The binder covered a largely helical surface of aconitate hydratase B from Gammaproteobacteria, on which exposed aliphatic side chains lay among polar and charged ones, with loops at its margin. The starting design was a nanobody (VHH) of 118 residues that met this surface with both its CDR loops and its framework. Residues are numbered sequentially along each chain shown, rather than by an antibody scheme.

Target sequence: MLKEYRKHVAERAAEGIAPKPLDANQMAALVELLKNPPAGEEEFLLDLLTNRVPPGVDEAAYVKAGFLAAVAKGEAKSPLLTPEKAIELLGTMQGGYNIHPLIDALDDAKLAPIAAKALSHTLLMFDNFYDVEESESR

Starting nanobody sequence: QVQLQESGGGLVQAGGSLRLSCAASGSTSGIVLTGWYRQAPGKEREFVAAINRGGLAVYADSVKGRFTISRDNAKNTVYLQMNSLKPEDTAVYYCAVLVYGDRVYNYWGQGTQVTVSS

A model of the two together, with the target as the first chain:
């Protein structure tokens, strides 16, 4: 995955355009690499997680939110991510997959300040009633 | 359904204080976060302060040290104490809640005007 994606980034940069974001399969592969990072790839893996995943309703976003929620709960581990960082990254997402994990984090004394700040900005994104758990027609 | 009623706005001189109230009624048991937001003429609505069920408060940098958010669970009311007011604080202030139950909902109040004269 990493070698192919670096090649893709280089090809797109030569054309003066941004690389394509990760798809769901690439995000799943990234999760496994984040759990067991190859030496020397740590900054690249964090960059992909932070900046190269669609932030909205894409399947890759669903996979990312699931992994970050698991890290926040202590159900998954990565040497590159703290539970606090996982909540911070959940707070950057825009499609609603982050809402339940952020609400759950309000009950954890260490995570609650980060989660409350993230949810406070999420309220600005939803002016009216919004079903953020699941689309009724997908 | 949750209804929110803001009160306490008005005209005040710079350096003065106001206390805003947000009274919640209806199905309030699922409220997990209550926030204050403001919108000045010609600007986008911006975050001011929020408080969770346990009393944890978070603030925008522009109001830290001057504003205090608090709650009275018995009255289902959240307060914003605004001290050392500046003309830049002039805006309509909105209360909003995040409600968690079978689904997630947000509700907004109608807003209360705060005007700070120089």
């Amino acid at each position: 995955m990493l070698k192919e994606y670096r090649k893709h980034v280089a090809e797109r940069a030569a054309e003066g355009i941004a690389p394509k974001p990760l798809d769901a399969n690439q995000m799943a592969a990234l999760v496994e690499l984040l759990k067991n990072p190859p030496a020397g790839e740590e900054e690249f893996l964090l960059d992909l997680l932070t900046n190269r995943v669609p932030p909205g309703v894409d399947e890759a976003a669903y996979v990312k939110a699931g992994f970050l929620a698991a890290v926040a709960k202590g159900e998954a581990k990565s040497p590159l991510l703290t539970p606090e960082k996982a909540i911070e990254l959940l707070g950057t997402m825009q499609g609603g997959y982050n809402i339940h994990p952020l609400i759950d984090a309000l009950d954890d004394a260490k995570l609650a300040p980060i989660a409350a700040k993230a949810l406070s900005h999420t309220l600005l994104m939803f002016d009216n009633f919004y079903d953020v758990e699941e689309s009724e027609s997908r | 359904q949750v209804q929110l009623q803001e009160s306490g706005g008005g005209l005040v001189q710079a350096g003065g204080s106001l206390r805003l109230s947000c009274a919640a009624s209806g199905s309030t048991s699922g409220i997990v976060l209550t926030g204050w937001y403001r919108q000045a003429p010609g600007k986008e609505r911006e975050f001011v302060a929020a408080i969770n069920r346990g009393g944890l408060a978070v603030y925008a940098d522009s109001v830290k040290g001057r504003f205090t958010i608090s709650r009275d669970n018995a009255k289902n009311t959240v307060y914003l104490q605004m001290n050392s007011l500046k003309p830049e604080d002039t805006a309509v202030y909105y209360c909003a809640v995040l409600v968690y139950g079978d689904r997630v909902y947000n509700y907004w109040g109608q807003g209360t005007q705060v005007t700070v004269s120089s």

All structures, and all effects on binding, were computed from models of the complex and were not measured. A script chose the mutations, and each variant was compared with the best design up to that point, called the reference.

In trial 1, Val58→Tyr in CDR2 scored below the reference. The valine had rested against target Pro113 and Ala116, whereas the tyrosine variant could not be placed reliably on the target. A large aromatic ring may not have fitted so close to the helix, although there were no dependable contacts to confirm this.

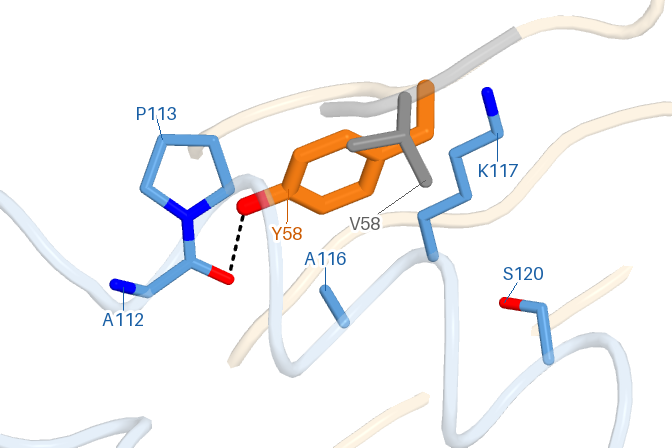
Val58→Tyr near target Pro113, Ala116 and Lys117, with the old side chain in gray, the new one in orange and the target's residues in blue. Only one of the repeated predictions is pictured each time, with dashes for its possible hydrogen bonds; the text follows the consensus of the predictions, so the two can differ.

Trial 2, Leu33→Val in CDR1, scored far below the reference. The leucine had made a hydrophobic contact with target Leu119, and the variant's binding mode was uncertain. Valine is also nonpolar, but shorter and branched nearer the backbone, which suggested that reach and shape mattered here.

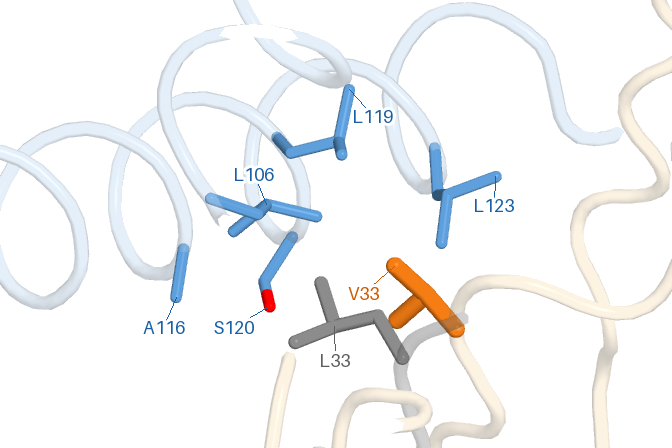
Leu33→Val among target Leu106, Ala116, Leu119 and Leu123.

Gly101→Ser, in CDR3, scored about level with the reference in trial 3 and was not kept. Neither residue made a persistent contact with the target, so the added hydroxyl had no evident partner there.

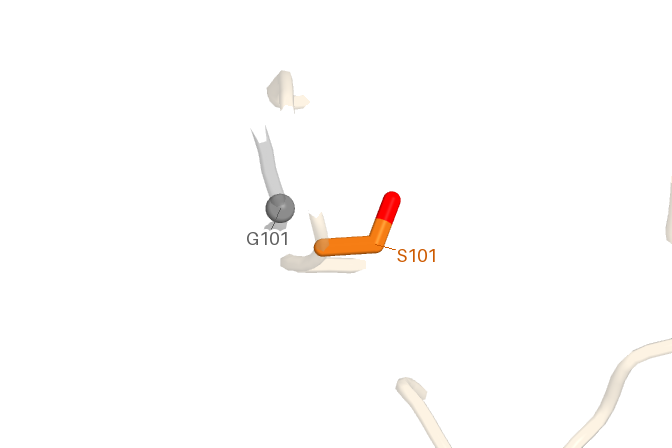
Gly101→Ser, with no target residue near enough to be drawn.

Trial 4 combined Gly54→Lys and Leu56→Ile in CDR2, and the pair scored above the reference. Where the glycine had formed no lasting contact, the lysine donated a hydrogen bond to the backbone of target Asp107. The isoleucine lay against target Ala112 and Pro113, as the leucine had. The new bond was a plausible source of the gain, but the trial did not separate the two mutations. Both were carried into the new reference.

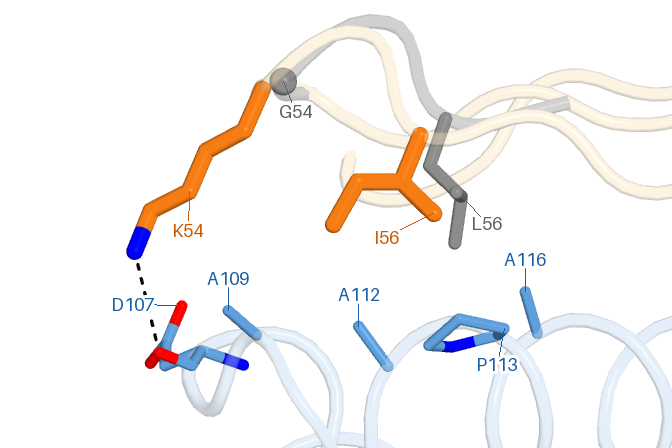
Gly54→Lys and Leu56→Ile beside target Asp107, Ala112 and Pro113.

With Asn52→Phe, also in CDR2, trial 5 scored below the reference. The asparagine had been hydrogen-bonded to the backbone of target Leu106. The phenyl ring, which cannot donate such a bond, instead leaned on target Leu106 and Ala116, and the binder shifted. Framework Tyr37 gained contact with target Ser120, but binder Val32 lost target Leu106, binder Leu33 lost target Ala116, and binder Lys54 lost its backbone hydrogen bond. The ring appeared to make its contacts at its neighbours' expense.

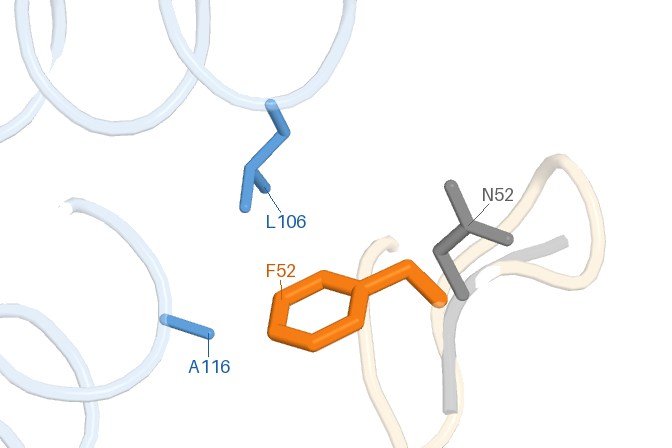
Asn52→Phe beside target Leu106 and Ala116, with the old binder laid onto the new pose.

In trial 6, Asn52→Lys scored far below the reference. No trustworthy arrangement of the complex emerged, so nothing could be seen to replace the asparagine's bond to the backbone of target Leu106. Lysine can donate hydrogen bonds, but a long, charged chain was probably ill suited to this partly nonpolar site. Both replacements were consistent with a preference for a compact, neutral donor.

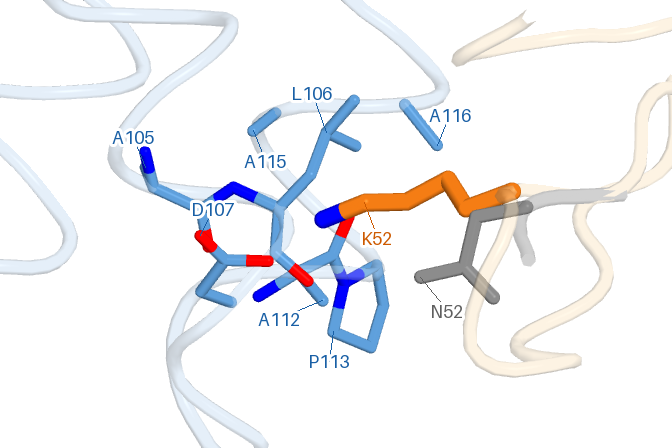
Asn52→Lys near target Leu106, Asp107 and Ala116, with the variant laid onto the earlier design's pose.

Trial 7 introduced Tyr100→Arg in CDR3, which scored above the reference. The tyrosine had lain against target His100 and Ile103 and formed a hydrogen bond with the histidine. The arginine still lay against both and added a salt bridge to target Asp104, while binder Asn106 gained a hydrogen bond to the backbone of target Asp127. Arginine probably suited the site because its aliphatic stem could cover the nonpolar surface while its charged tip reached the carboxylate. This variant became the reference.

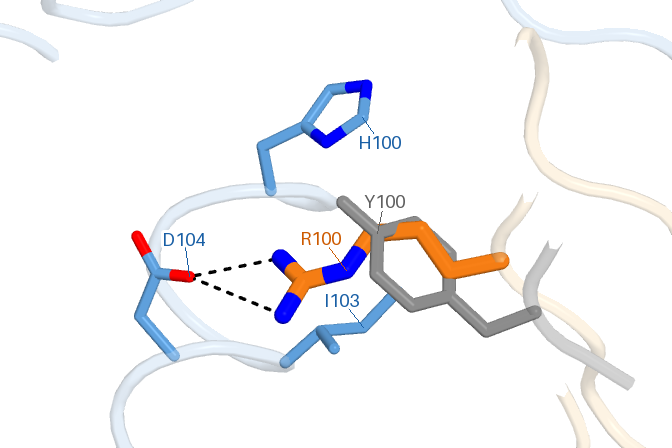
Tyr100→Arg with target His100, Ile103 and Asp104.

The CDR2 mutations Lys54→Gly and Ala57→Ile together scored below the reference in trial 8. Returning to glycine removed the hydrogen bond to the backbone of target Asp107, and binder Leu33 lost contact with target Ala116. Position 57 did not engage the target consistently with either side chain. The result supported a role for the lysine, though an indirect cost of Ile57 could not be excluded.

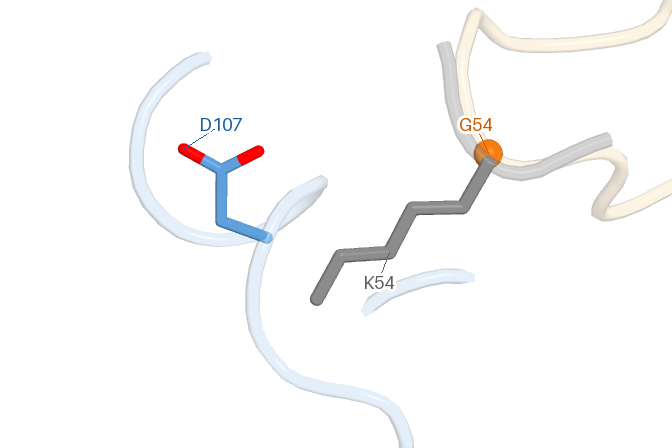
Lys54→Gly beside target Asp107.

Trial 9, Asn106→Gly in CDR3, scored much the same as the reference and was not adopted. The asparagine had contacted target Leu123 and Phe129 and made hydrogen bonds to the backbone of target Phe126 and Asp127. The glycine only grazed target Leu123, Asn128 and Phe129. The contacts did not explain why this loss was tolerated; bonds to a loop may have been worth little more than the bonds to water that they replaced.

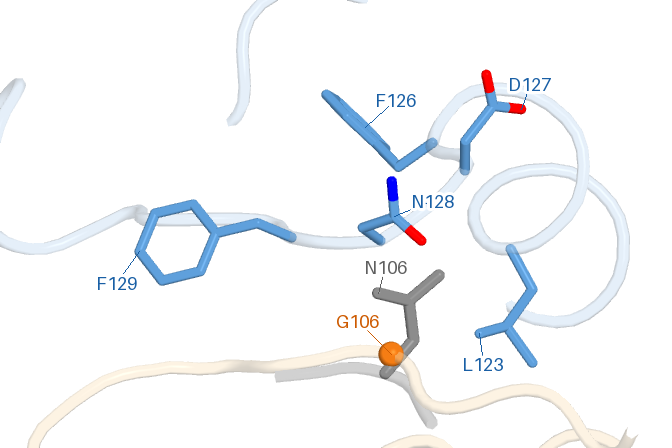
Asn106→Gly beside target Leu123 and the loop from Phe126 to Phe129.

When Arg100→Tyr and Tyr105→Ser were made together in CDR3 in trial 10, the variant scored below the reference. The restored tyrosine contacted target His100 and Ile103 and hydrogen-bonded to the histidine, but the salt bridge to target Asp104 was gone. The serine lost the slight contact that binder Tyr105 had made with target Phe129 and Tyr130. Loss of the salt bridge was the likelier cause, given trial 7, although the serine may have contributed.

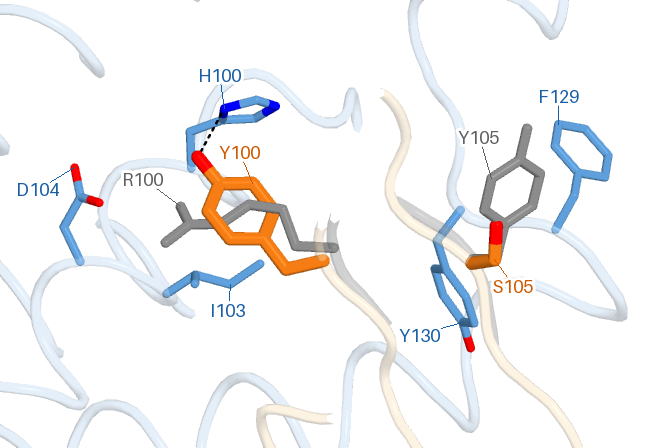
Arg100→Tyr and Tyr105→Ser with target His100, Ile103, Asp104, Phe129 and Tyr130.

Trial 11 paired Val32→Trp in CDR1 with Arg100→Thr in CDR3 and scored far below the reference. The valine had sat against target Ile103 and Leu106, and the arginine had spanned target His100, Ile103 and Asp104. The modelling did not settle on a credible complex for the variant. Tryptophan may have crowded the helix, and threonine lacked the length and charge for a salt bridge, but the two effects could not be told apart.

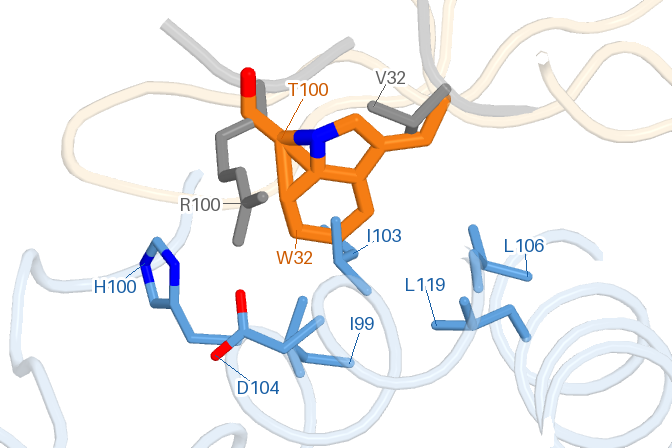
Val32→Trp and Arg100→Thr near target His100, Ile103, Asp104 and Leu106, with the variant laid onto the earlier design's pose.

In trial 12, the CDR3 pair Leu98→Gly and Tyr105→Phe scored below the reference. The leucine had nestled among target Ile103, Leu119, Leu123 and Phe129, none of which the glycine held. The binder moved, and its Phe105 met target Leu123, whereas the tyrosine had only brushed target Phe129 and Tyr130. Binder Leu33, Phe47 and Asn52 found new partners in target Ile103, Leu123 and Asp107, respectively. However, binder Val32 and Leu33 parted from target Leu106 and Ala116, and framework Tyr37 lost its bond to the backbone of target Ser120. A cavity left by the leucine could have prompted this rearrangement, although neither mutation was tested alone.

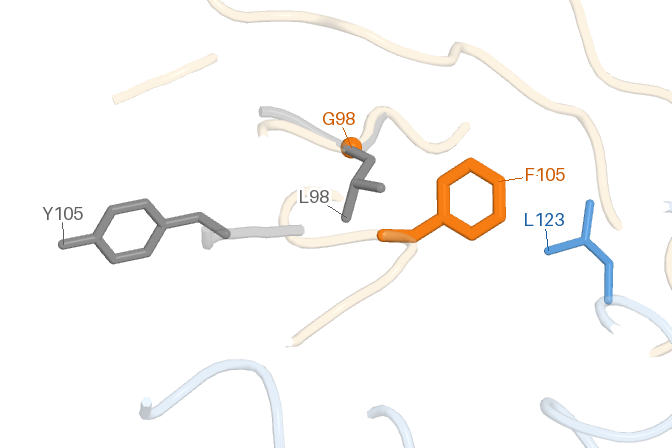
Leu98→Gly and Tyr105→Phe near target Leu123, with the old binder laid onto the new pose.

Trial 13 repeated Asn52→Phe, now with Arg100 in the binder, and it again scored below the reference. The ring contacted target Leu106, Ala116 and Leu119 in place of the asparagine's backbone hydrogen bond. Binder Lys54 exchanged its bond to the backbone of target Asp107 for a salt bridge with that residue, and binder Val32 and Leu33 lost the same contacts as in trial 5. The added hydrophobic contact and ion pair apparently did not compensate.

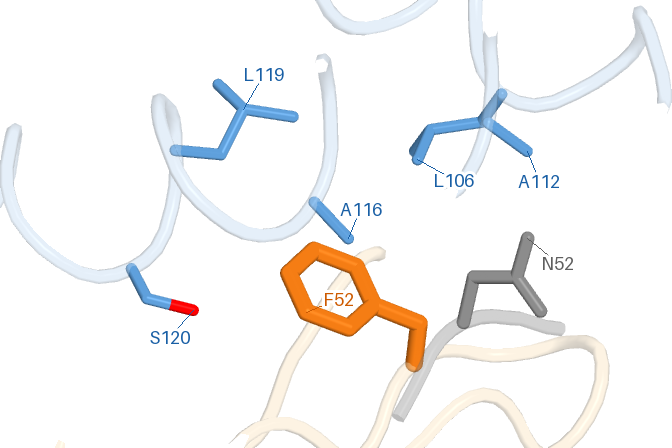
Asn52→Phe among target Leu106, Ala116 and Leu119.

Ile56→Ala in CDR2 and Val104→Ser in CDR3, combined in trial 14, scored below the reference. The isoleucine had covered target Ala112 and Pro113, but the alanine scarcely reached the former. The valine had pressed against target Ile99, Ile103 and Phe129, which the serine merely skimmed. The hydrogen bonds from binder Lys54 and Asn106 to the backbone of target Asp107 and Asp127 also disappeared. Reduced nonpolar contact at either site, or both, could have accounted for the decline.

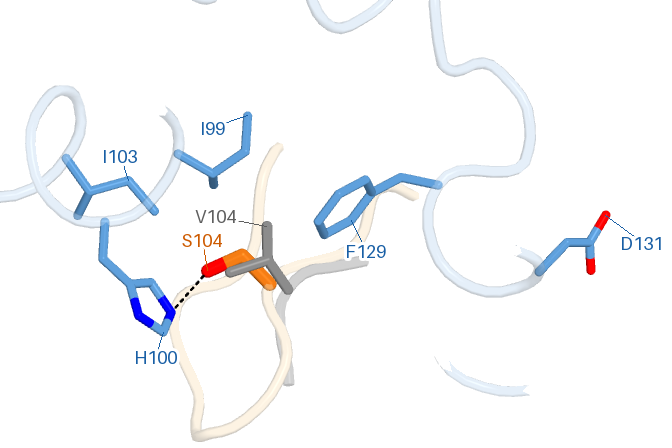
Val104→Ser near target Ile99, His100, Ile103 and Phe129.

In trial 15, Gly101→Ser was tried again and scored above the reference, which it replaced. As in trial 3, neither residue held a contact with the target, so the contacts offered no explanation. Serine might have restrained the loop beside the binder's Arg100, which had been absent earlier, but variation between predictions was also possible.

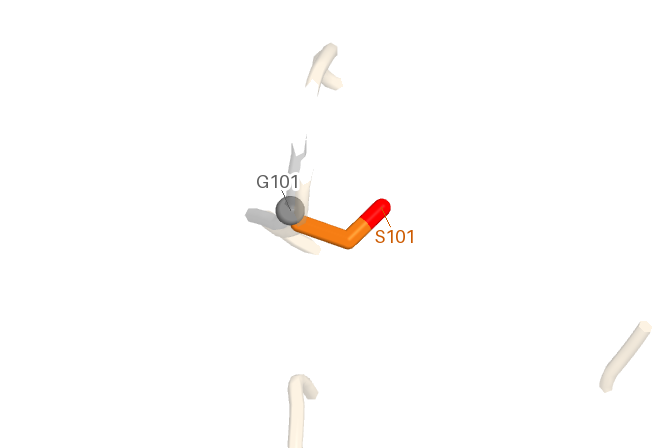
Gly101→Ser, with no target residue within drawing distance.

Arg103→Gly in CDR3 scored roughly on a par with the reference in trial 16 and was not retained. The arginine had formed a salt bridge with target Asp131, and the glycine made no stable contact. That ion pair therefore seemed to contribute little, perhaps because it lay at the solvent-exposed edge of the interface.

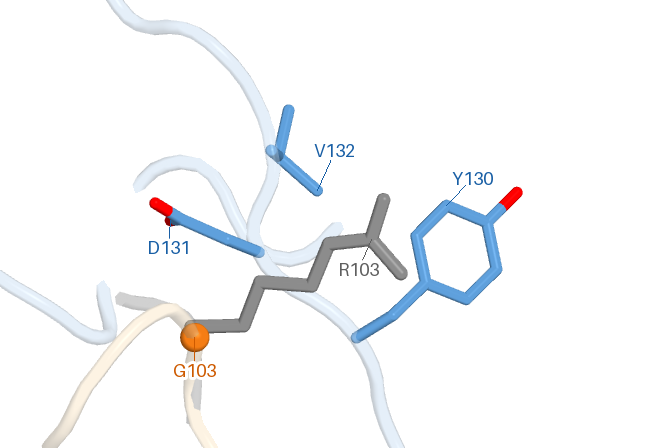
Arg103→Gly near target Tyr130, Asp131 and Val132.

The best design overall was the variant from trial 15, which carried Gly54→Lys, Leu56→Ile, Tyr100→Arg and Gly101→Ser. It scored far above the starting design, and its interface was predicted with confidence.

Final nanobody sequence: QVQLQESGGGLVQAGGSLRLSCAASGSTSGIVLTGWYRQAPGKEREFVAAINRKGIAVYADSVKGRFTISRDNAKNTVYLQMNSLKPEDTAVYYCAVLVRSDRVYNYWGQGTQVTVSS

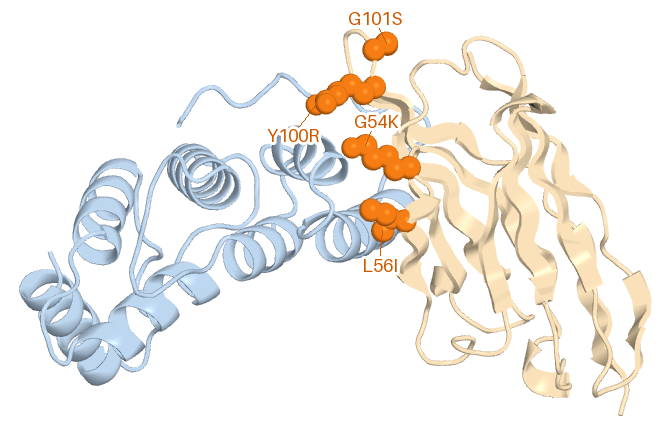
The whole final complex, with the target in pale blue, the binder in pale orange and the side chains that differ from the start as orange spheres.

Taken together, the predictions favored close aliphatic cover of the target's helices. Binder Leu33 lay on target Ala116 and Leu119, and binder Val58 on target Pro113, Ala116 and Lys117. Binder Val32, Leu98 and Val104 surrounded target Ile103, and binder Ile56 covered target Ala112 and Pro113, although the evidence for these came from paired mutations. Framework Tyr37, Arg45, Phe47 and Trp108 covered the patch formed by target Ser120, Leu123 and Leu124 but were never varied.

Among polar residues, the predictions favored a compact donor, Asn52, for the backbone of target Leu106, a long cation, Arg100, for target Asp104, and probably Lys54 for the backbone of target Asp107. Serine at binder position 101 was preferred only in the later background, while binder Arg103 and Asn106 could each be replaced by glycine at little predicted cost. The models argued against large side chains at binder positions 52 and 58, against shortening Leu33 and, less certainly, against enlarging Val32 or trimming the other aliphatic residues that met the helices.